The target, a DinB-like domain-containing protein from the Asgard group of archaea, offers a binding site built largely of loops. These are rich in glycine, which presents little besides backbone, and in proline, whose ring is nonpolar and whose nitrogen cannot donate a hydrogen bond. Neighboring helices add both hydrophobic and charged side chains. The chemical problem is to cover this uneven surface with a 72-residue helical minibinder while satisfying the polar groups it buries. All structures and binding effects described here are computed, and none has been tested by experiment.

Target sequence: MSDNLDILLATKSVRVWRDMEIKLLSKAGCDDLSYRPQTGMSSFGWVLAHQAAIYDFSVNMLIEQGPPMNPEIFKLYQPGTAGEWVGTPLSEIQEYYDATETNLLDWVKKAKPDDFERVIEEGTAPSFFVGMSCREVLTNAFTHLNYHTGHLTAIRKDFEKTKSG

Starting binder: MTDIKSLSDEDLQKELDKLQNQMLSLYEQFKDSGDPTFKEFLEKNGLYEKYGEIFIRVYALAMEQQERYKNQ

Predicted starting complex, target first:
């Protein structure tokens, strides 16, 4: 692989689609981060914070085998938490997303080719991730963020129905 | 080892909170330690394997909690 272009393009693509849905939700008049289509579904604010927590989890915990870079926000929105926004201001969520995105890109900049192929070891991470290369961990992260961007579209469409009603 | 699925919602939350607080506490101790990385701090103190076990269980507890939330 001659460079990190695919990862850079994926990171930009994920951000572009995420920012587009945030803008569309705002234009639709949904400013309430607690909004969700129904009980048991994820709220607008949770999804935004969870996407940042996915980057933190993937790079700092799975790849680097250490703690999240922001433990206090991470614990509120980490993989597996209930899908409820718990009051974190949007500005803090966006700062966390920017910080975790930068942290991912910094790791990619410093990584040697062999670092991408290093495999997650048994006993260091949940079993689902054991045996993944670091490259696969990053690919999983981008796919999962886009999954949640799709959820933002569903939230927006539901909000628009209640408003037009 | 207690089966996660057998825990009440209340007991699940209590254990999740307890373990997450342990992880945070170790991170704060690392910040005060002068060690260059968290992994080196954990290894120096004989906590590397224990931290991995805590992480794995926190993840499992969080996933069960999310599963219950989706089914409400």
């Amino acid at each position: 692989m001659s460079d990190n272009l695919d990862i850079l393009l994926a990171t930009k693509s994920v951000r572009v689609w995420r920012d587009m849905e945030i803008k569309l939700l705002s234009k639709a008049g949904c400013d309430d981060l607690s909004y969700r289509p129904q009980t048991g579904m994820s709220s607008f604010g949770w999804v935004l914070a969870h996407q940042a927590a996915i980057y933190d989890f993937s790079v700092n915990m799975l790849i680097e085998q250490g703690p999240p870079m922001n433990p206090e926000i991470f614990k509120l929105y980490q993989p597996g938490t209930a899908g409820e926004w718990v009051g974190t201001p949007l500005s803090e969520i966006q700062e966390y997303y920017d910080a975790t995105e930068t942290n991912l890109l910094d790791w990619v900049k410093k990584a040697k080719p062999d670092d991408f192929e290093r495999v997650i070891e048994e006993g260091t991470a949940p079993s689902f991730f054991v045996g993944m290369s670091c490259r696969e961990v990053l690919t999983n992260a981008f796919t999962h963020l886009n999954y949640h961007t799709g959820h933002l579209t569903a939230i927006r469409k539901d909000f628009e129905k209640t408003k037009s009603g | 080892m207690t089966d996660i699925k057998s825990l009440s919602d209340e007991d699940l939350q209590k254990e999740l909170d307890k373990l997450q607080n342990q992880m945070l506490s170790l991170y704060e101790q690392f910040k005060d330690s002068g060690d260059p990385t968290f992994k080196e701090f954990l290894e120096k103190n004989g906590l590397y394997e224990k931290y991995g076990e805590i992480f794995i269980r926190v993840y499992a507890l969080a996933m069960e909690q999310q599963e219950r939330y989706k089914n409400q």

In the starting model, the binder's first helix lays Gln20, Leu24 and Tyr27 along the target's Lys75, Pro71 and Pro67. Its third helix sets Phe55, Ile56 and Tyr59 against a patch formed by the target's Phe57, Met61, Leu62, Ala125, Pro126 and Phe129, and ends with Tyr69 near the target's Arg36. All substitutions are in the binder, and each mutant is made from, and compared with, the best design so far.

## Mutant 1: positions 56 and 59

The pair I56R and Y59F is computed to be strongly unfavorable. Originally, binder Ile56 rests on the target's Gly123 and Ala125, and binder Tyr59 on its Phe57, Pro126 and Phe129. The mutant cannot be placed reliably. Either a charge on a nonpolar surface or the missing hydroxyl could be responsible.

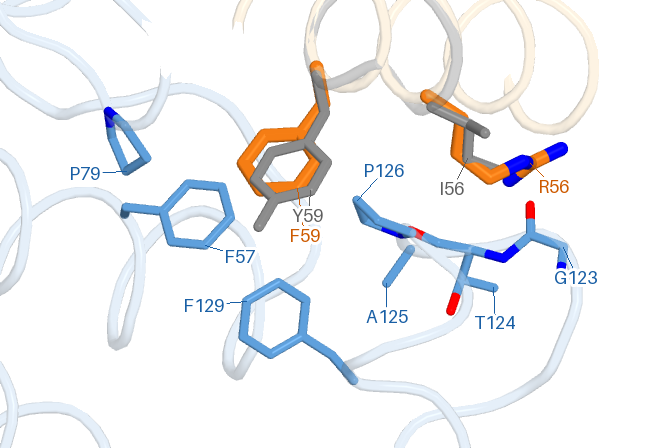
I56R and Y59F overlaid on the starting pose near target Phe57, Ala125, Pro126 and Phe129, with old side chains gray, new ones orange and target residues blue. Only one of the repeated predictions is pictured each time, with dashes for its possible hydrogen bonds; the text follows the consensus of the predictions, so the two can differ.

## Mutant 2: positions 27 and 69

Combining Y27E with Y69M is also computed to be highly unfavorable, and leaves the pose uncertain. Binder Tyr27 ordinarily covers target Pro67, while Tyr69 hydrogen-bonds to the target's Arg36 and Met41 backbone and lies against Gly40, Ala82 and Gly83. Glutamate is a poor partner for a proline ring, and methionine has no hydroxyl, so both substitutions are suspect.

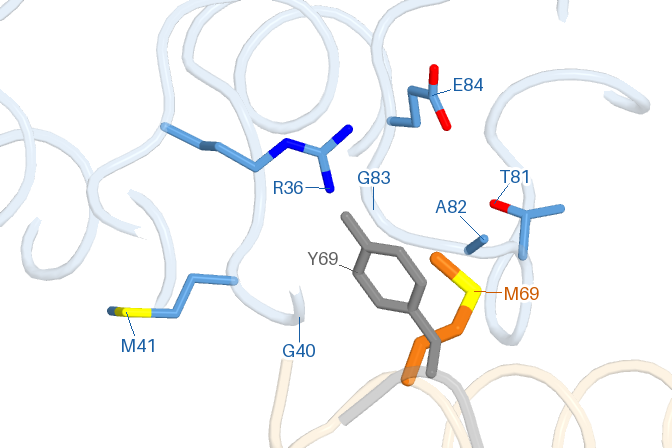
Y69M overlaid on the starting pose, among target Arg36, Gly40, Met41 and Ala82.

## Mutant 3: position 56

On its own, I56M is computed to be very unfavorable. No dependable binding geometry emerges to show what replaces the isoleucine's contacts with target Gly123 and Ala125. Both side chains are hydrophobic, so the difference may lie in shape: isoleucine is branched and compact, methionine long and flexible.

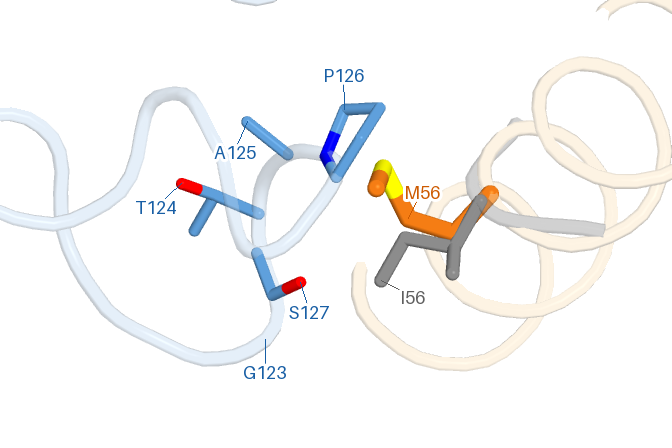
I56M overlaid on the starting pose, beside target Gly123, Ala125 and Pro126.

## Mutant 4: positions 27 and 56

Together, Y27I and I56M are computed to be roughly neutral. Binder Met56 now keeps the contacts with target Gly123 and Ala125, so methionine can be accommodated. Binder Ile27 touches the target's Pro71 as well as Pro67, and Leu24 reaches the target's Lys75. Comparison with mutant 3 suggests that Y27I offsets the cost of I56M. The starting design remains the best so far.

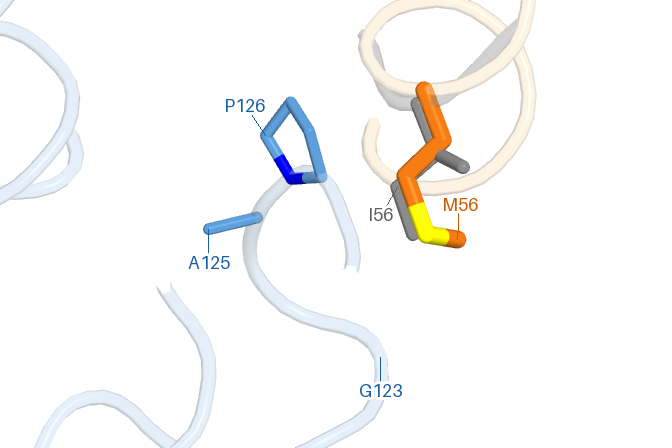
I56M with target Gly123, Ala125 and Pro126.

## Mutant 5: position 59

Y59F alone is computed to be unfavorable. Phenylalanine retains the ring that meets target Phe57, Pro126 and Phe129, yet the modeled pose becomes unreliable. The hydroxyl appears to matter, although no hydrogen bond to the target is evident to explain why.

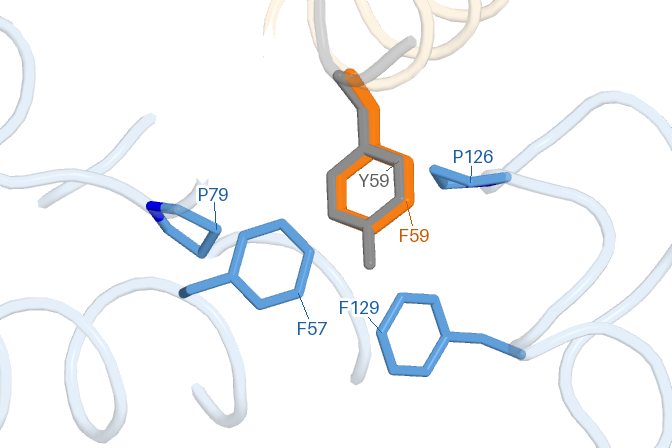
Y59F near target Phe57, Pro79, Pro126 and Phe129.

## Mutant 6: positions 48 and 59

The substitutions Y48M and Y59N are computed to be severely unfavorable, with no well-defined complex. The first removes the side chain that hydrogen-bonds to the target's Gln65. The second puts a small amide where an aromatic ring meets two target phenylalanines and a proline. Lost packing is a plausible cause, but the two effects cannot be separated.

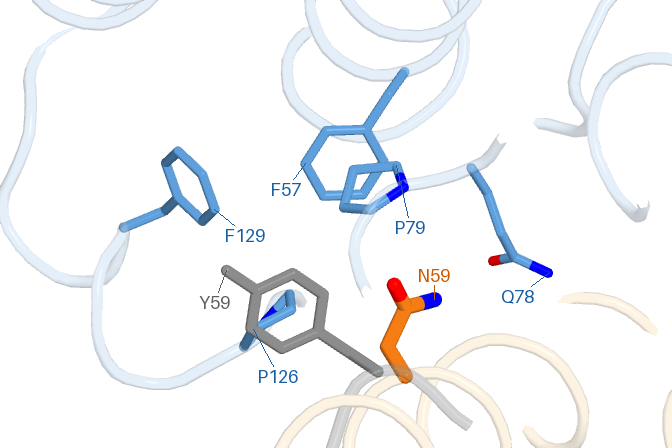
Y59N beside target Phe57, Pro126 and Phe129.

## Mutant 7: position 27

Taken singly, Y27I is computed to be favorable. Where the tyrosine meets only the target's Pro67, isoleucine spans Pro67 and Pro71, and binder Leu24 again gains contact with target Lys75. A branched aliphatic group seems to fit between the proline rings better than a flat phenol, enough to outweigh a lost backbone hydrogen bond between binder Gln66 and target Gly80. Y27I is carried forward in the best design so far.

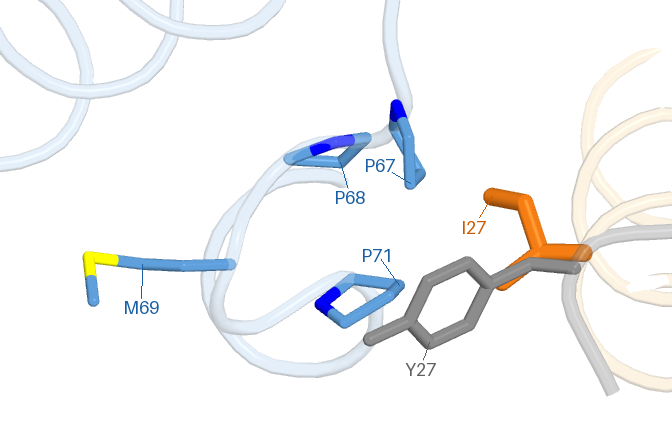
Y27I against target Pro67, Pro68 and Pro71.

## Mutant 8: positions 48 and 55

Introducing Y48H and F55I is computed to make little difference. Binder His48 loses the hydrogen bond to target Gln65, and Ile55 keeps only Met61 from the phenylalanine's broad contact with target Phe57, Met61, Leu62, Ala125 and Pro126. Compensation may come from elsewhere in the binder: Met23 now meets the target's Met61, and Tyr51 hydrogen-bonds to its Gly66 backbone. Neither substitution is retained.

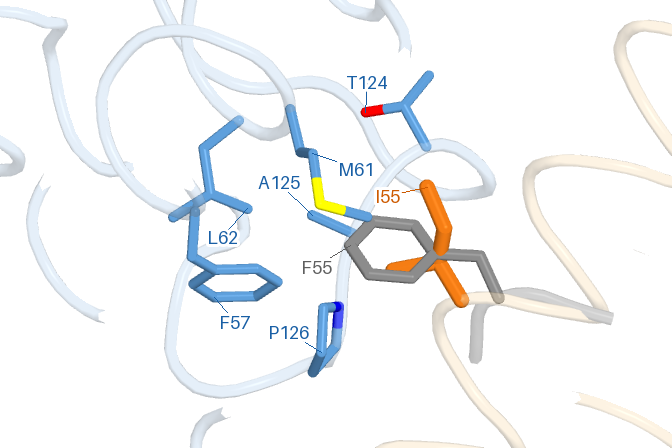
F55I amid target Phe57, Met61, Leu62 and Pro126.

## Mutant 9: positions 24 and 49

L24S with E49K is computed to be strongly unfavorable. Binder Ser24 gives up the leucine's contacts with target Pro71 and Lys75, and neighboring Ile27 also loses Pro71. Binder Tyr48 trades its bond to target Gln65 for contact with Thr124. Because position 49 makes no lasting contact with either charge, the shortened side chain at 24 is the likelier cause, though it is not isolated here.

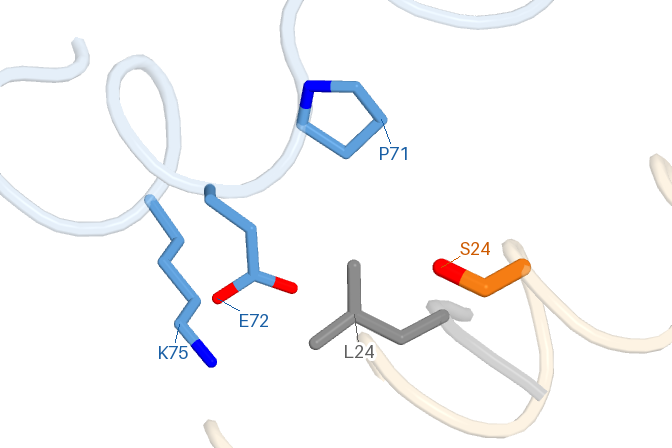
L24S facing target Pro71, Glu72 and Lys75.

## Mutant 10: positions 27 and 30

The computed effect of I27V plus F30E is unfavorable. Valine, one carbon shorter than isoleucine, still touches target Pro67 but no longer reaches Pro71. Binder Glu30 loses the phenylalanine's glancing contact with Pro67. Both changes thin the nonpolar cover over these prolines, which may account for the result.

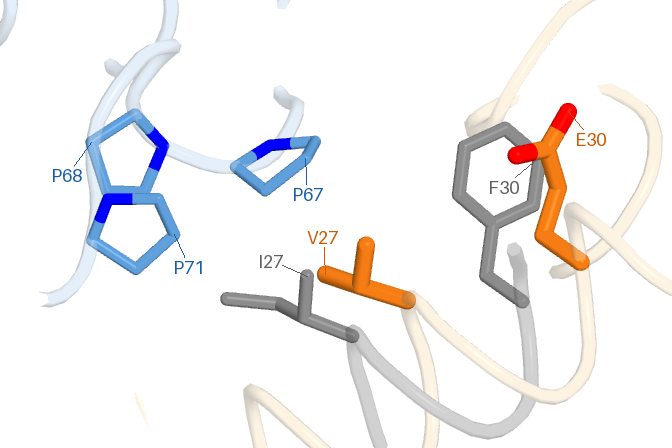
I27V and F30E alongside target Pro67, Pro68 and Pro71.

## Mutant 11: position 65

Q65E is computed to be essentially neutral. The binder's Gln65 has no persistent partner, and the glutamate only grazes the target's Gly80, Thr81 and Ala82. That loop offers no positive side chain at these positions to reward the new charge, and the substitution is not kept.

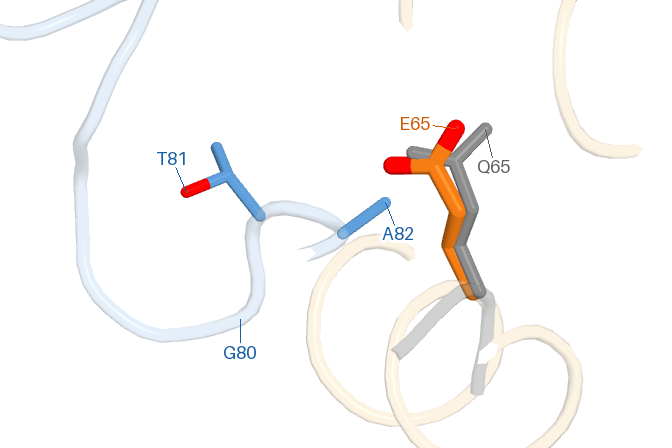
Q65E near target Gly80, Thr81 and Ala82.

## Mutant 12: positions 55 and 69

Pairing F55Y with Y69V is computed to be highly unfavorable, and the binder's placement becomes uncertain. Tyrosine at 55 would bring a hydroxyl into the nonpolar patch around target Phe57, Met61 and Leu62. Valine at 69 cannot reproduce the hydrogen bonds to target Arg36 and the Met41 backbone. Either could explain the outcome.

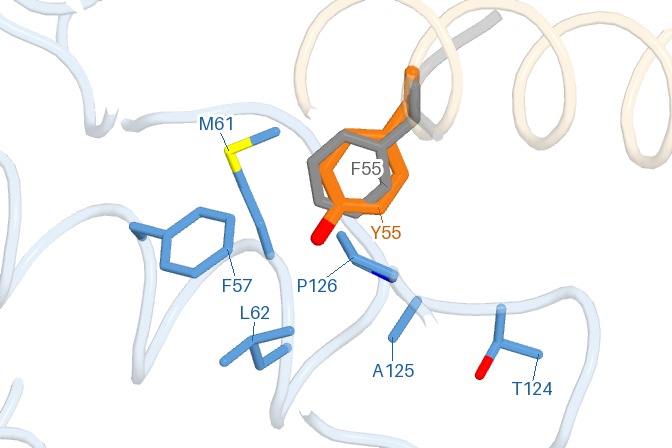
F55Y with target Phe57, Met61, Leu62 and Pro126.

## Mutant 13: positions 49 and 52

E49K together with G52I is computed to be favorable. Binder Gly52 scarcely contacts target Gly123, whereas Ile52 supplies a side chain that rests on Thr124. The third helix adjusts: Ile56 exchanges the target's Gly123 for Pro126, and Phe55 loses Leu62 and Ala125. Binder Lys49 stays clear of the target. Added packing at 52, perhaps with a helix steadied by replacing glycine, is a reasonable explanation, but neither substitution is tested alone. Both enter the best design so far.

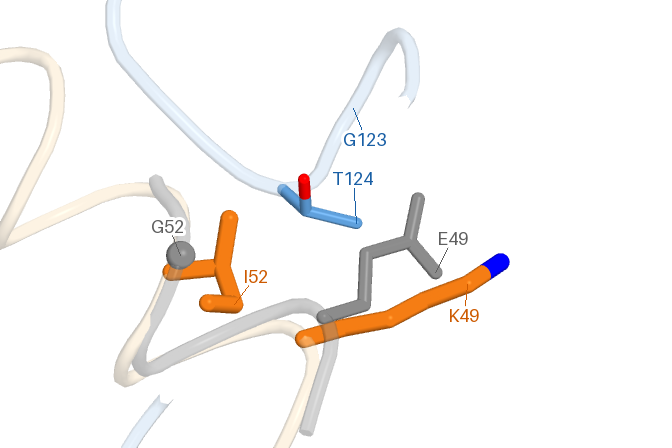
G52I and E49K, with target Gly123 and Thr124.

## Mutant 14: positions 24 and 55

The combination of L24E and F55W is computed to be very unfavorable. Binder Glu24 replaces the leucine's packing on target Pro71 and Lys75 with a salt bridge to Lys75. Binder Trp55 keeps the target's Phe57, Met61 and Pro126, adds Phe74 and hydrogen-bonds to Gln78. The binder shifts, however. Its Lys31 gains a salt bridge to target Glu72, while its Gln20 and Asn21 lose their hold on target Gln78 and Lys75. Attractive new pairings apparently do not repay the disturbance to the first helix.

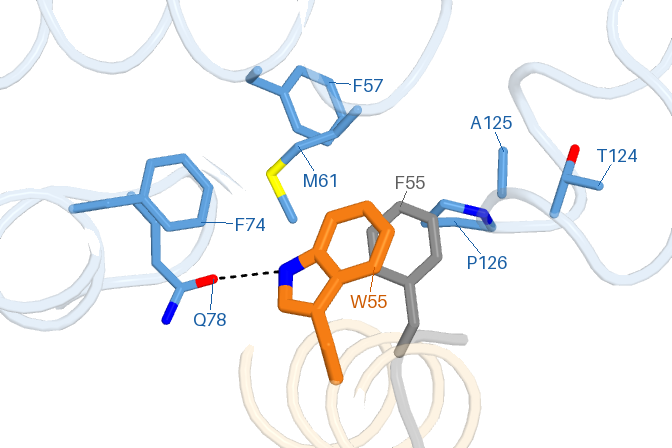
F55W among target Phe57, Met61, Phe74, Gln78 and Pro126.

## Mutant 15: positions 51 and 69

Y51F and Y69E are jointly computed to be unfavorable. Binder position 51 touches the target only lightly, and phenylalanine keeps Met61 while losing Gly66. Binder Glu69 forms a salt bridge with target Arg36 and still meets Ala82, but loses the Met41 backbone hydrogen bond and the packing on Gly40 and Gly83. Charge pairing may be an incomplete replacement for a tyrosine that both bonds and covers the loops, although Y51F could contribute.

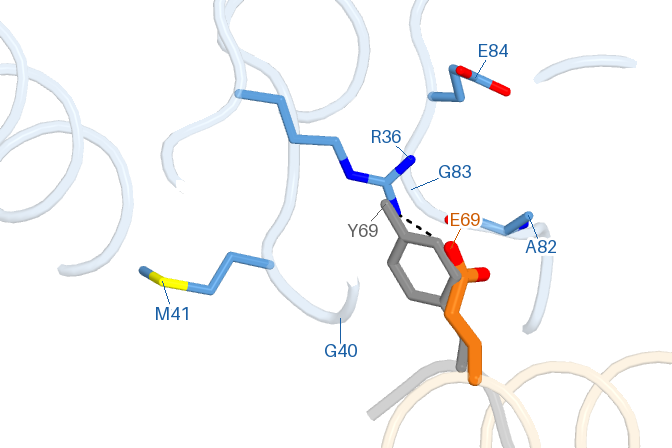
Y69E near target Arg36, Gly40, Met41 and Ala82.

## Mutant 16: positions 37 and 43

For T37D with E43K, the computed effect is favorable. Neither binder position, one in a loop and one in the second helix, contacts the target steadily before or after. Binder Phe55 regains target Ala125, but the contacts otherwise leave the gain unexplained. An indirect effect is possible, since aspartate can stabilize the start of a helix. Both substitutions join the best design so far.

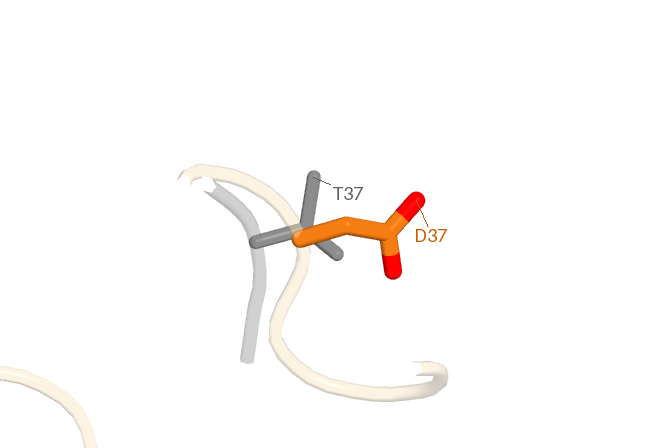
T37D, with no target residue near enough to be shown.

## Mutant 17: position 24

By itself, L24S is computed to be unfavorable. Serine hydrogen-bonds to target Lys75 but abandons the leucine's contact with Pro71, and the binder moves. Its Met23 and Ile27 come onto the target's Lys75 and its Phe30 onto Pro71, while its Gln20 loses hydrogen bonds to target Gln78 and the Lys75 backbone. Together with mutants 9 and 14, this suggests that Leu24 helps keep the first helix in register.

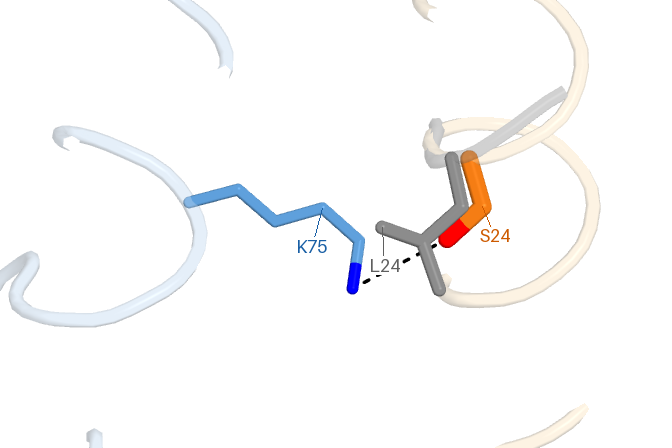
L24S beside target Lys75, with the previous binder overlaid on the mutant's pose.

## Mutant 18: positions 27 and 40

I27H accompanied by E40D is computed to be unfavorable. In this background binder Ile27 contacts target Pro67, Pro68 and Pro71, and histidine keeps only the first two. Binder position 40 has no steady partner in either form. The role of E40D is unresolved, but the pattern recurs: tyrosine, valine and histidine at 27 all miss Pro71.

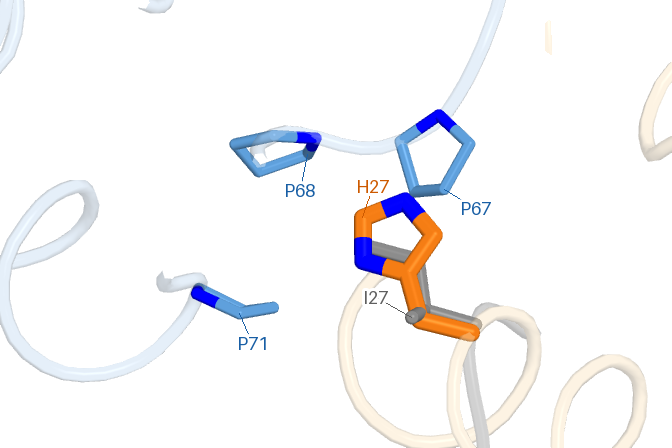
I27H against target Pro67, Pro68 and Pro71.

## Mutant 19: position 28

E28R is computed to leave binding about unchanged. Although it adjoins Ile27 in the binder's first helix, neither glutamate nor arginine engages the target consistently, which probably explains the indifference to charge reversal. The substitution is not retained.

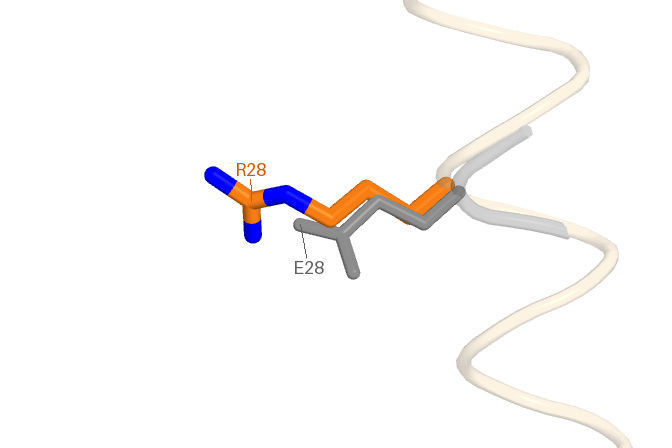
E28R, with no target residue within drawing range.

## What the predictions favor

The best design overall is mutant 16, carrying Y27I, T37D, E43K, E49K and G52I. It is computed to be far more favorable than the starting binder, and its interface is modeled with confidence.

Final binder: MTDIKSLSDEDLQKELDKLQNQMLSLIEQFKDSGDPDFKEFLKKNGLYKKYIEIFIRVYALAMEQQERYKNQ

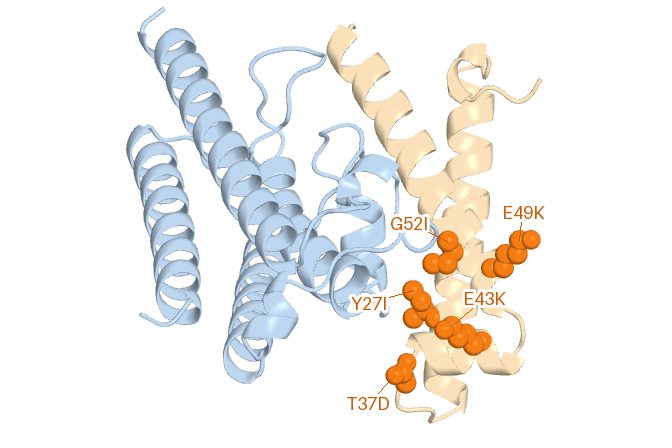
The final complex, with the target pale blue, the binder pale orange and the side chains that differ from the start as orange spheres.

Along the binder's first helix, the predictions favor medium-sized aliphatic side chains: Leu24 on the target's Pro71, and Ile27 across its Pro67, Pro68 and Pro71. Binder Phe30 and Phe38 add cover at Pro67, while Gln20 and Asn21 supply hydrogen bonds around target Lys75 and Gln78.

Along the third helix, they favor branched hydrophobic residues at 52 and 56, against the target's Thr124 to Pro126, and a tyrosine with its hydroxyl intact at 59, against target Phe57, Pro126 and Phe129. Phe55 covers the adjoining patch, though isoleucine is tolerated there alongside Y48H. Tyr69 combines packing with hydrogen bonds to target Arg36 and the Met41 backbone. Every mutant replacing it is computed to be unfavorable, but each also carries a second substitution.

The models argue against methionine at 56 and against trading nonpolar contact for an isolated hydrogen bond or salt bridge, particularly at 24. Charge changes at binder positions 28 and 65 have little predicted effect, whereas the pair at 37 and 43 shows that residues outside the interface can still matter. Overall, this target is predicted to prefer closely fitted nonpolar side chains over its prolines and hydrophobic patch, with hydrogen bonds securing the edges.